# Nanobody design against a Digenea F5/8 type C domain

This site mixes acidic side chains with exposed hydrophobic ones, mostly on loops, so a binder must satisfy charges and cover greasy surface within the same footprint. The target is an F5/8 type C domain-containing protein from Digenea, and the binder is a nanobody. Every structure and every effect on binding described here is computed, not measured.

Target sequence: MVLEIDRTTVSSVLNRDIKQFGKAHLFDGNPETCWSSDSGSPQWIHISLKSPECINAIRIQFQGGFSGLDTTLEAWNDNEFVGRGKDAKATVELFPKDTNVLQTLPVSLSEPFLHYRIVFHSTTDFYGRVIVYQLSLQQS

Starting nanobody: DVQLQASGGGSVQAGGSLRLSCVASQNLDIFSYMGWYRQVPGSQRERVALIHGGKMKVAGSVEGRFTISRDNAKNSIYLQMNNLKPEDSAVYYCRARARDSYWGQGTQVTVSS

Co-folded model of the target and the binder:
């Protein structure tokens, strides 16, 4: 099953260096490249799909020491530009491990959504940074 | 329901030591992570120590001075604070996270010059 992504946005990019640390590295299949956020909380990744799809898991690979801690998945269908937490129709708590291994985070959602946003309210880095080498949404 | 009881705060001179304790009403293995936070009036709580996935880490500002530990038999986590400085003065809160987040009631640490 292949989810078709319309757009991805992120909260920040380290030193605004989109070439080295930008969001494109989330999906490029290159284990040496990553999205790296700036300091501060929260950090987030927003994925807009071309059509509403139901997901049952998130697969994510962090840099050890820069993993999500207090982490939620927000989901909604309205085609709002800003896609904030108060607009979410569903919110799911995620419990990532601080590891550099690709991990599967189960998601319990009962319906399809157009928009998914992973919000790192805090990270295992004490300055709030998060580093992600790979990310995918696993379709139900 | 989970209860966290924090203790061990007090007043010490700069350079002194204190050990904070936090006792949980349940086995520590139910928590995805545990930690210590501190807060001065008018500021947000700041995380100073974390136990997550068996790894124990402290904030850079207290590295080499603070150590977090756990004792599963006593359902307890600890914060050993050495070489205390006046800027370490705060209310210290323990936290444990499962589905919900649980906080201890806080314990005051005051470090005088």
């Amino acid at each position: 099953m292949v989810l078709e992504i319309d757009r991805t946005t992120v909260s920040s990019v380290l030193n605004r260096d989109i070439k080295q640390f930008g969001k494109a590295h989330l999906f490029d299949g290159n284990p040496e490249t990553c999205w790296s956020s700036d300091s501060g909380s929260p950090q987030w990744i927003h994925i807009s799909l071309k059509s509403p799809e139901c997901i049952n898991a998130i697969r994510i690979q962090f840099q050890g020491g820069f993993s999500g801690l207090d982490t939620t998945l927000e989901a909604w269908n309205d085609n709002e530009f800003v896609g904030r937490g108060k607009d979410a129709k569903a919110t799911v708590e995620l419990f990532p491990k601080d590891t550099n291994v690709l991990q599967t985070l189960p998601v319990s959602l009962s319906e399809p959504f157009l928009h998914y946003r992973i919000v790192f309210h805090s990270t295992t880095d004490f300055y709030g940074r998060v580093i992600v080498y790979q990310l995918s949404l696993q379709q139900s | 329901d989970v209860q966290l009881q924090a203790s061990g705060g007090g007043s010490v001179q700069a350079g002194g030591s204190l050990r904070l304790s936090c006792v949980a009403s349940q086995n520590l293995d139910i928590f995805s992570y545990m930690g210590w936070y501190r807060q001065v009036p008018g500021s947000q709580r700041e995380r100073v120590a974390l136990i997550h996935g068996g790894k124990m880490k402290v904030a850079g500002s207290v590295e080499g001075r603070f150590t977090i530990s756990r004792d599963n038999a006593k359902n307890s986590i600890y914060l050993q604070m050495n070489n205390l400085k006046p800027e370490d003065s705060a209310v210290y809160y323990c936290r444990a996270r499962a589905r919900d987040s649980y906080w201890g009631q806080g314990t005051q640490v005051t470090v005088s010059s």

Numbering runs sequentially along each chain, with no antibody scheme. In the starting model, binder R95 and R97 pair with target D70, R97 also reaches target E93, and binder K57 pairs with target D98. Binder Y33, L50 and H52 surround target L69, while framework R47 hydrogen-bonds to the backbone of target T123 and D125. Each mutant is built on the incumbent, the best design so far, and compared with it.

1. Here is what Y to L at position 33 and R to H at position 97 do: they sharply lower predicted affinity. Binder Y33 packs on target L69 and hydrogen-bonds to D70, while binder R97 bridges D70 and E93. Leucine has no hydroxyl and histidine is mostly neutral, so both probably serve these acids poorly.

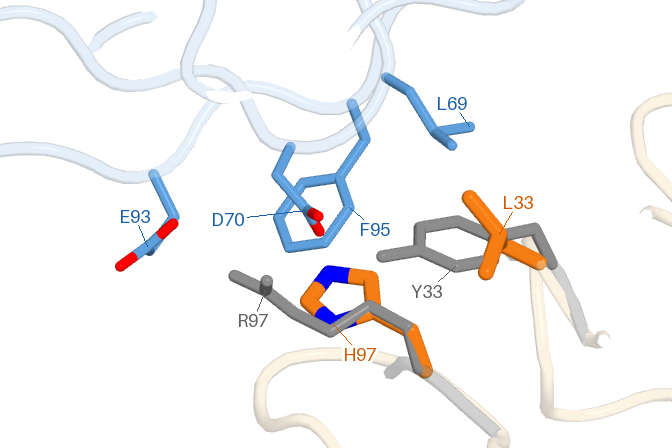
Y33L and R97H overlaid on the earlier pose near target L69, D70, E93 and F95, with old side chains gray, new ones orange and target residues blue. The close-ups each come from a single predicted structure, whose polar contacts are dashed; the description keeps to bonds found in a majority of the models.

2. With L to F at position 50 and V to A at position 58, the binder is expected to bind far less readily. Binder L50 fits against target L69 and T124, where a ring may be too bulky. Binder V58 only grazes target F126, but its contribution cannot be separated.

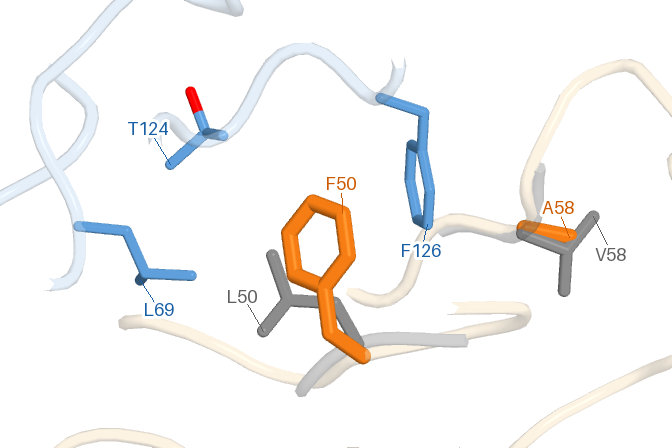
L50F and V58A overlaid on the earlier pose near target L69, T124 and F126.

3. What S to N at position 32 and V to A at position 58 produce is much weaker predicted binding. The original residues merely brush target F95 and F126, so contacts do not explain the loss. V58A is shared with the previous mutant, which makes it suspect without isolating it.

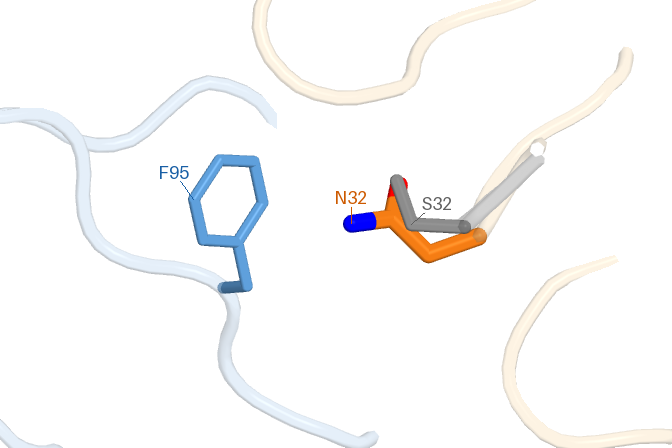
S32N beside target F95.

4. The mutant with H to T at position 52 and K to L at position 57 is modelled as a far worse binder. Binder H52 contacts target L69 and the P96–D98 stretch. Binder K57 pairs with target D98, hydrogen-bonds to the T124 backbone and lies against F126. Leucine can make neither polar contact, a plausible cost.

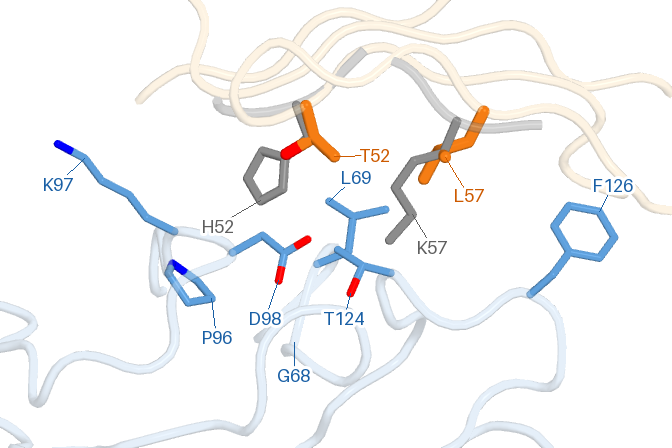
H52T and K57L near target L69, P96, D98, T124 and F126.

5. Together, S to Q at position 32, R to K at position 97 and R to Y at position 99 raise predicted affinity. Binder Q32 and Y99 both rest on target F95, which their predecessors hardly reach. Binder K97 keeps the salt bridge to target E93 and gives up D70. Better coverage of F95 may explain the gain, and all three mutations enter the incumbent.

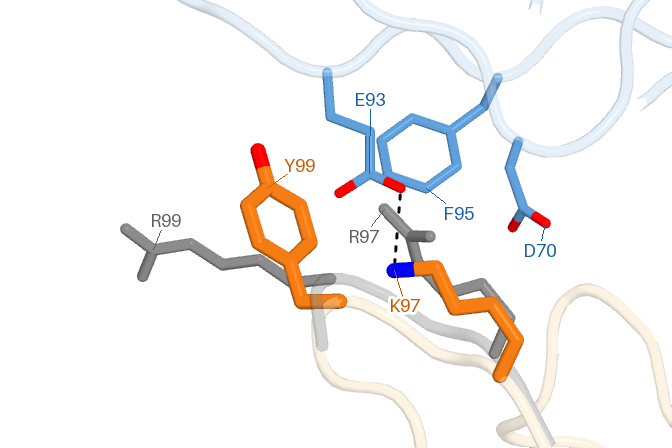
R97K and R99Y near target D70, E93 and F95.

6. Given K to H at position 57, R to P at position 95 and A to V at position 98, the binder is predicted to bind much less readily. Binder K57 and R95 form salt bridges with target D98 and D70, which the replacements are unlikely to sustain. Proline may also distort the base of CDR3, while binder A98 has little contact to lose.

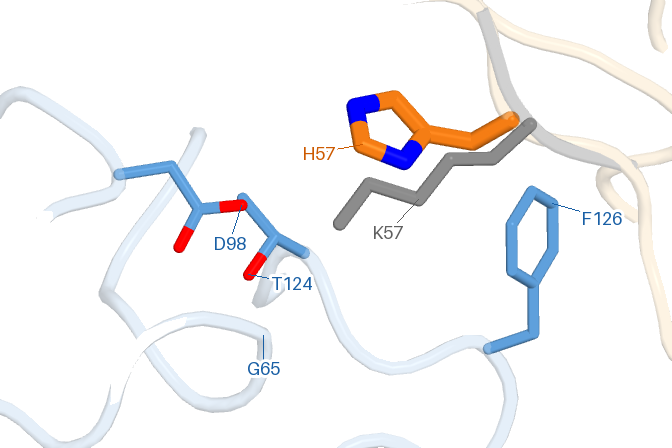
K57H overlaid on the earlier pose near target D98, T124 and F126.

7. The computed result of Q to P at position 32, M to G at position 56 and D to R at position 100 is far weaker binding. Only binder Q32 has a steady contact, with target F95. Proline and glycine could reshape CDR1 and CDR2, but no dependable bound model emerges to show this.

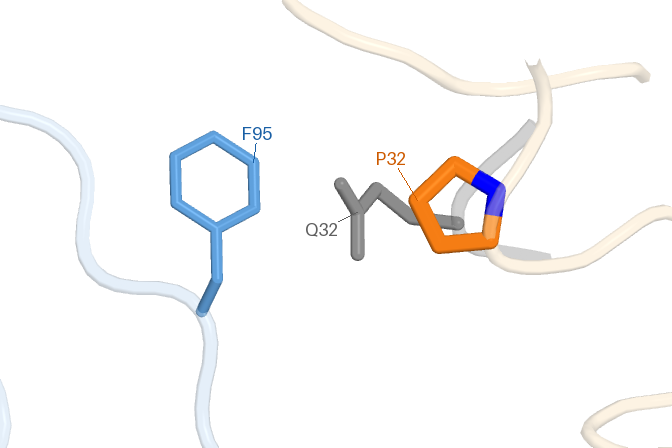
Q32P overlaid on the earlier pose beside target F95.

8. The mutant with I to D at position 30 and Y to R at position 99 is a better predicted binder and becomes the incumbent. Position 30 makes no steady contact in either form, and the restored R99 trades packing on target F95 for glancing contact with E93 and F95. These contacts do not explain the gain, though they suggest Y99 is dispensable.

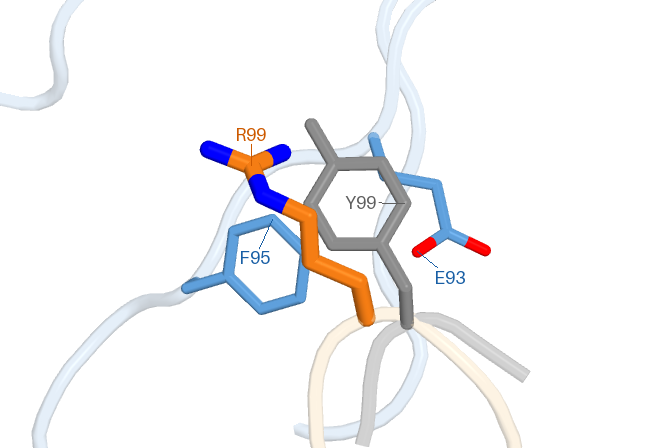
Y99R near target E93 and F95.

9. Changing Q to Y at position 32 and H to V at position 52 greatly raises predicted affinity. Binder Q32 by now only skims the target, whereas Y32 packs on target L69 and F95 and hydrogen-bonds to the P96 backbone. Binder V52 retains L69 but lets go of target K97 and D98. A ring with a polar tip seems well suited to this patch, although the mutations share the credit. Both are kept.

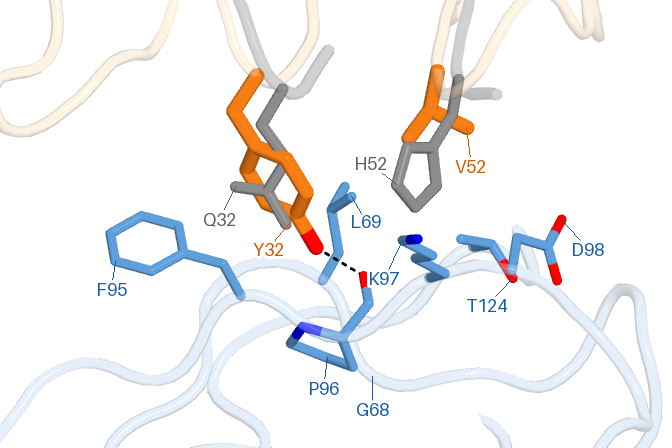
Q32Y and H52V near target L69, F95, P96, K97 and D98.

10. With Y to G at position 32 and K to V at position 55, the binder is expected to engage far less readily. Glycine removes the ring lying on target L69 and F95. Valine cannot replace binder K55, which holds target D98 by both a salt bridge and a backbone hydrogen bond.

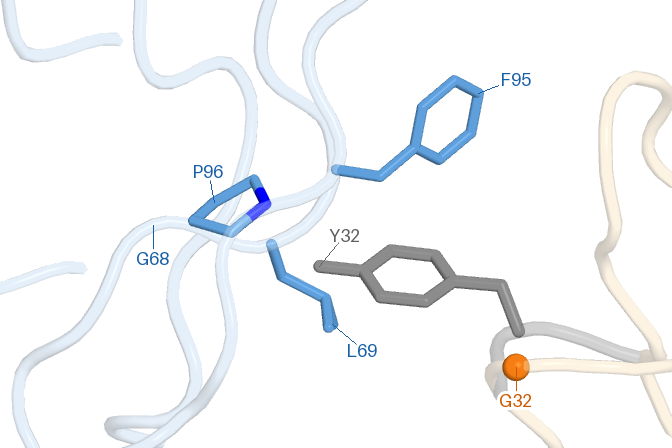
Y32G overlaid on the earlier pose near target L69, F95 and P96.

11. What Y to Q at position 33 and A to M at position 98 yield is much weaker modelled binding. Glutamine could still hydrogen-bond to target D70, but lacks the broad face that Y33 sets against L69. Methionine adds bulk where binder A98 just grazes target F95, and may also contribute.

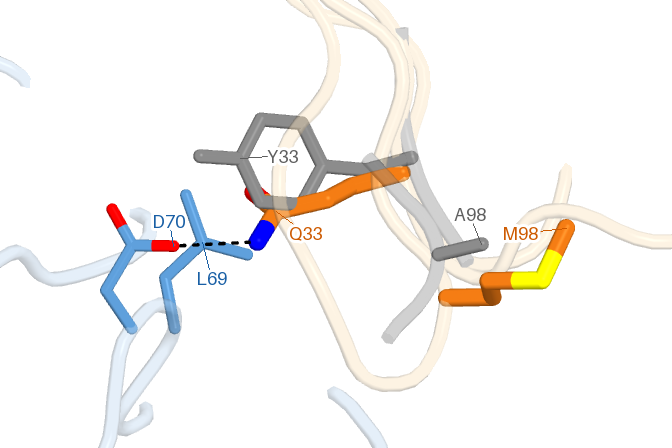
Y33Q and A98M with target L69 and D70.

12. The mutant with Y to F at position 32 and R to Y at position 99 is predicted to be a far worse binder. Both rings pack on target F95, but F32 loses L69 and the P96 hydrogen bond. Elsewhere, binder V52 leaves target L69, Y33 stops packing on D70 and R47 loses its bond to D125. New contacts from binder L50 to target F126 and binder K57 to T124 do not compensate. The missing hydroxyl may matter for seating the whole interface, although Y99 confounds the comparison.

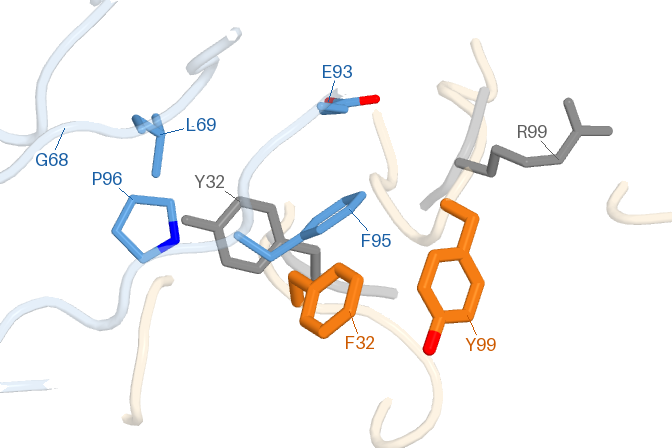
Y32F and R99Y near target L69, E93, F95 and P96.

13. Changing L to Y at position 50 and R to N at position 95 sharply lowers computed affinity. A ring again replaces the leucine against target L69 and T124, possibly crowding them. Asparagine is short and neutral, so it cannot reproduce the salt bridge from binder R95 to target D70.

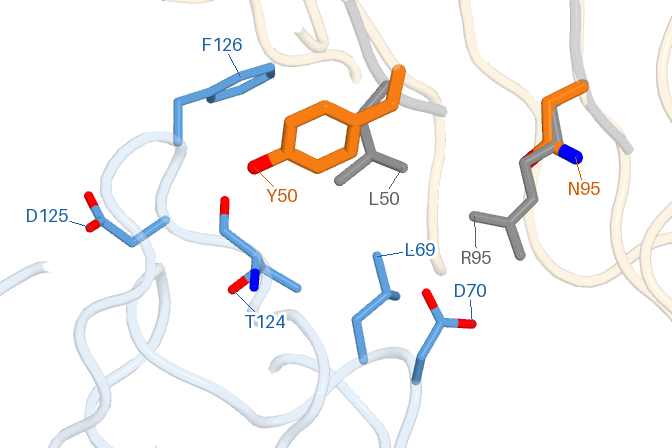
L50Y and R95N overlaid on the earlier pose near target L69, D70, T124 and F126.

14. Carrying Y to F at position 32 and K to Y at position 55, the binder is predicted to bind far less readily. The hydroxyl that reaches target P96 goes, as does one of the charges facing target D98. Aromatic bulk appears a poor substitute for these polar contacts.

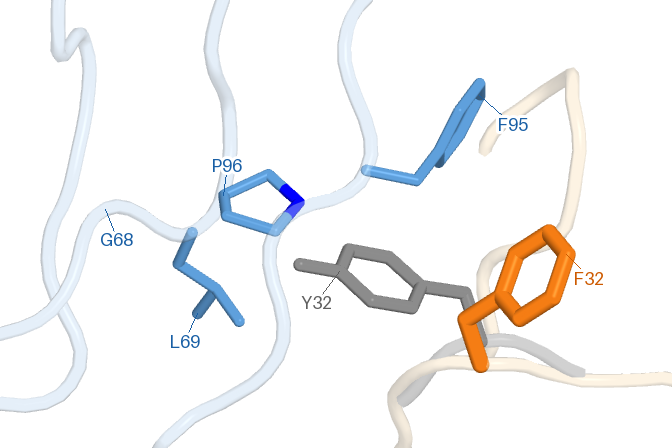
Y32F overlaid on the earlier pose near target L69, F95 and P96.

15. The expected effect of Y to S at position 32, L to F at position 50 and A to P at position 59 is much weaker binding. Serine has a hydroxyl but lacks tyrosine's reach toward target P96. Phenylalanine may crowd target L69, and proline may disturb the backbone where binder A59 meets target F126.

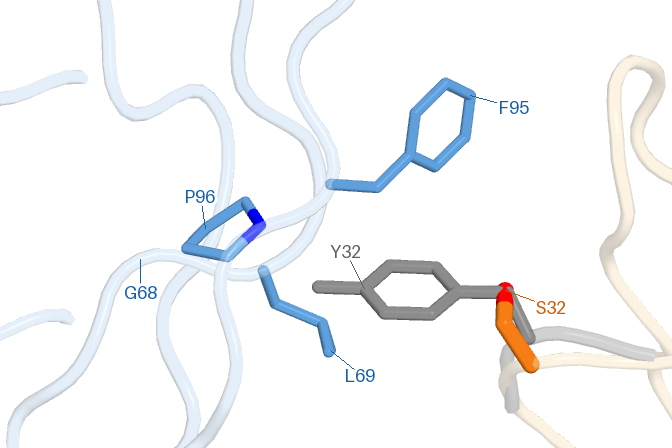
Y32S overlaid on the earlier pose near target L69, F95 and P96.

16. The mutant with Y to H at position 33, V to H at position 58 and K to L at position 97 is computed to be a far worse binder. Histidine probably cannot span target L69 and D70 as Y33 does, and leucine removes the charge paired with target E93. Binder V58 has only marginal contact with target F126.

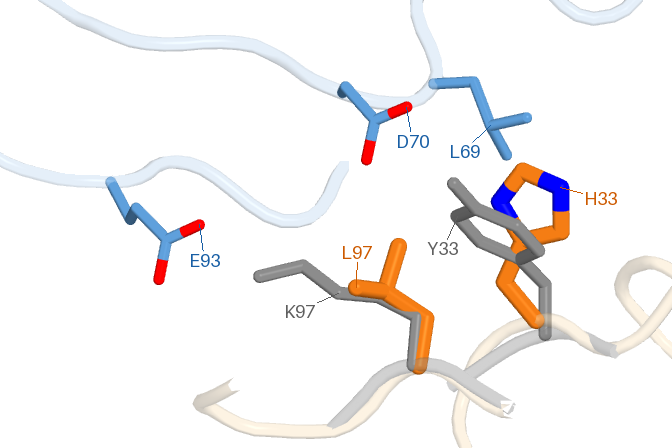
Y33H and K97L overlaid on the earlier pose near target L69, D70 and E93.

17. Changing R to P at position 95 and R to H at position 99 greatly lowers predicted affinity. Binder R99 scarcely reaches target E93, so the likelier cause is losing R95, the incumbent's remaining salt bridge to target D70.

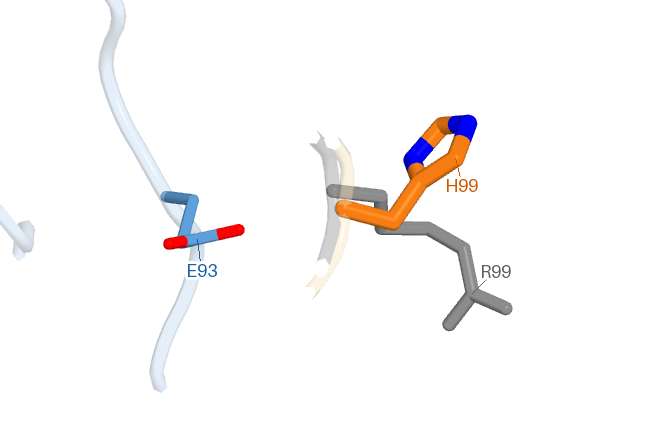
R99H overlaid on the earlier pose beside target E93.

The best design overall is mutant 9, with a confidently modelled interface and far stronger predicted binding than the start. Its net mutations are I to D at position 30, S to Y at position 32, H to V at position 52 and R to K at position 97.

Final nanobody: DVQLQASGGGSVQAGGSLRLSCVASQNLDDFYYMGWYRQVPGSQRERVALIVGGKMKVAGSVEGRFTISRDNAKNSIYLQMNNLKPEDSAVYYCRAKARDSYWGQGTQVTVSS

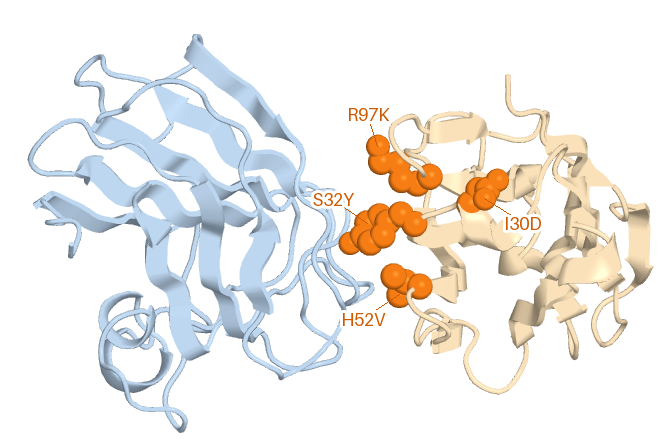
The final complex, with the target pale blue, the binder pale orange and side chains that differ from the start shown as orange spheres.

The predictions favor a hydrophobic cluster around target L69 with positive charges on the nearby acids. On the binder, that means tyrosine at 32 to cover target L69 and F95 and reach the P96 backbone, tyrosine at 33 for L69 and D70, and aliphatic L50 and V52. Binder R95 should face target D70, K97 should face E93, and K55 and K57 should face D98. Binder R47 and A59 complete the edge at target F126, though R47 is never varied.

The predictions disfavor replacing either tyrosine, neutralizing those basic positions, putting a ring at 50 or introducing proline into the binding loops. Extra packing on target F95 is not enough alone. These preferences are inferences, because every mutant combines mutations and most of the weaker ones yield no reliable bound structure.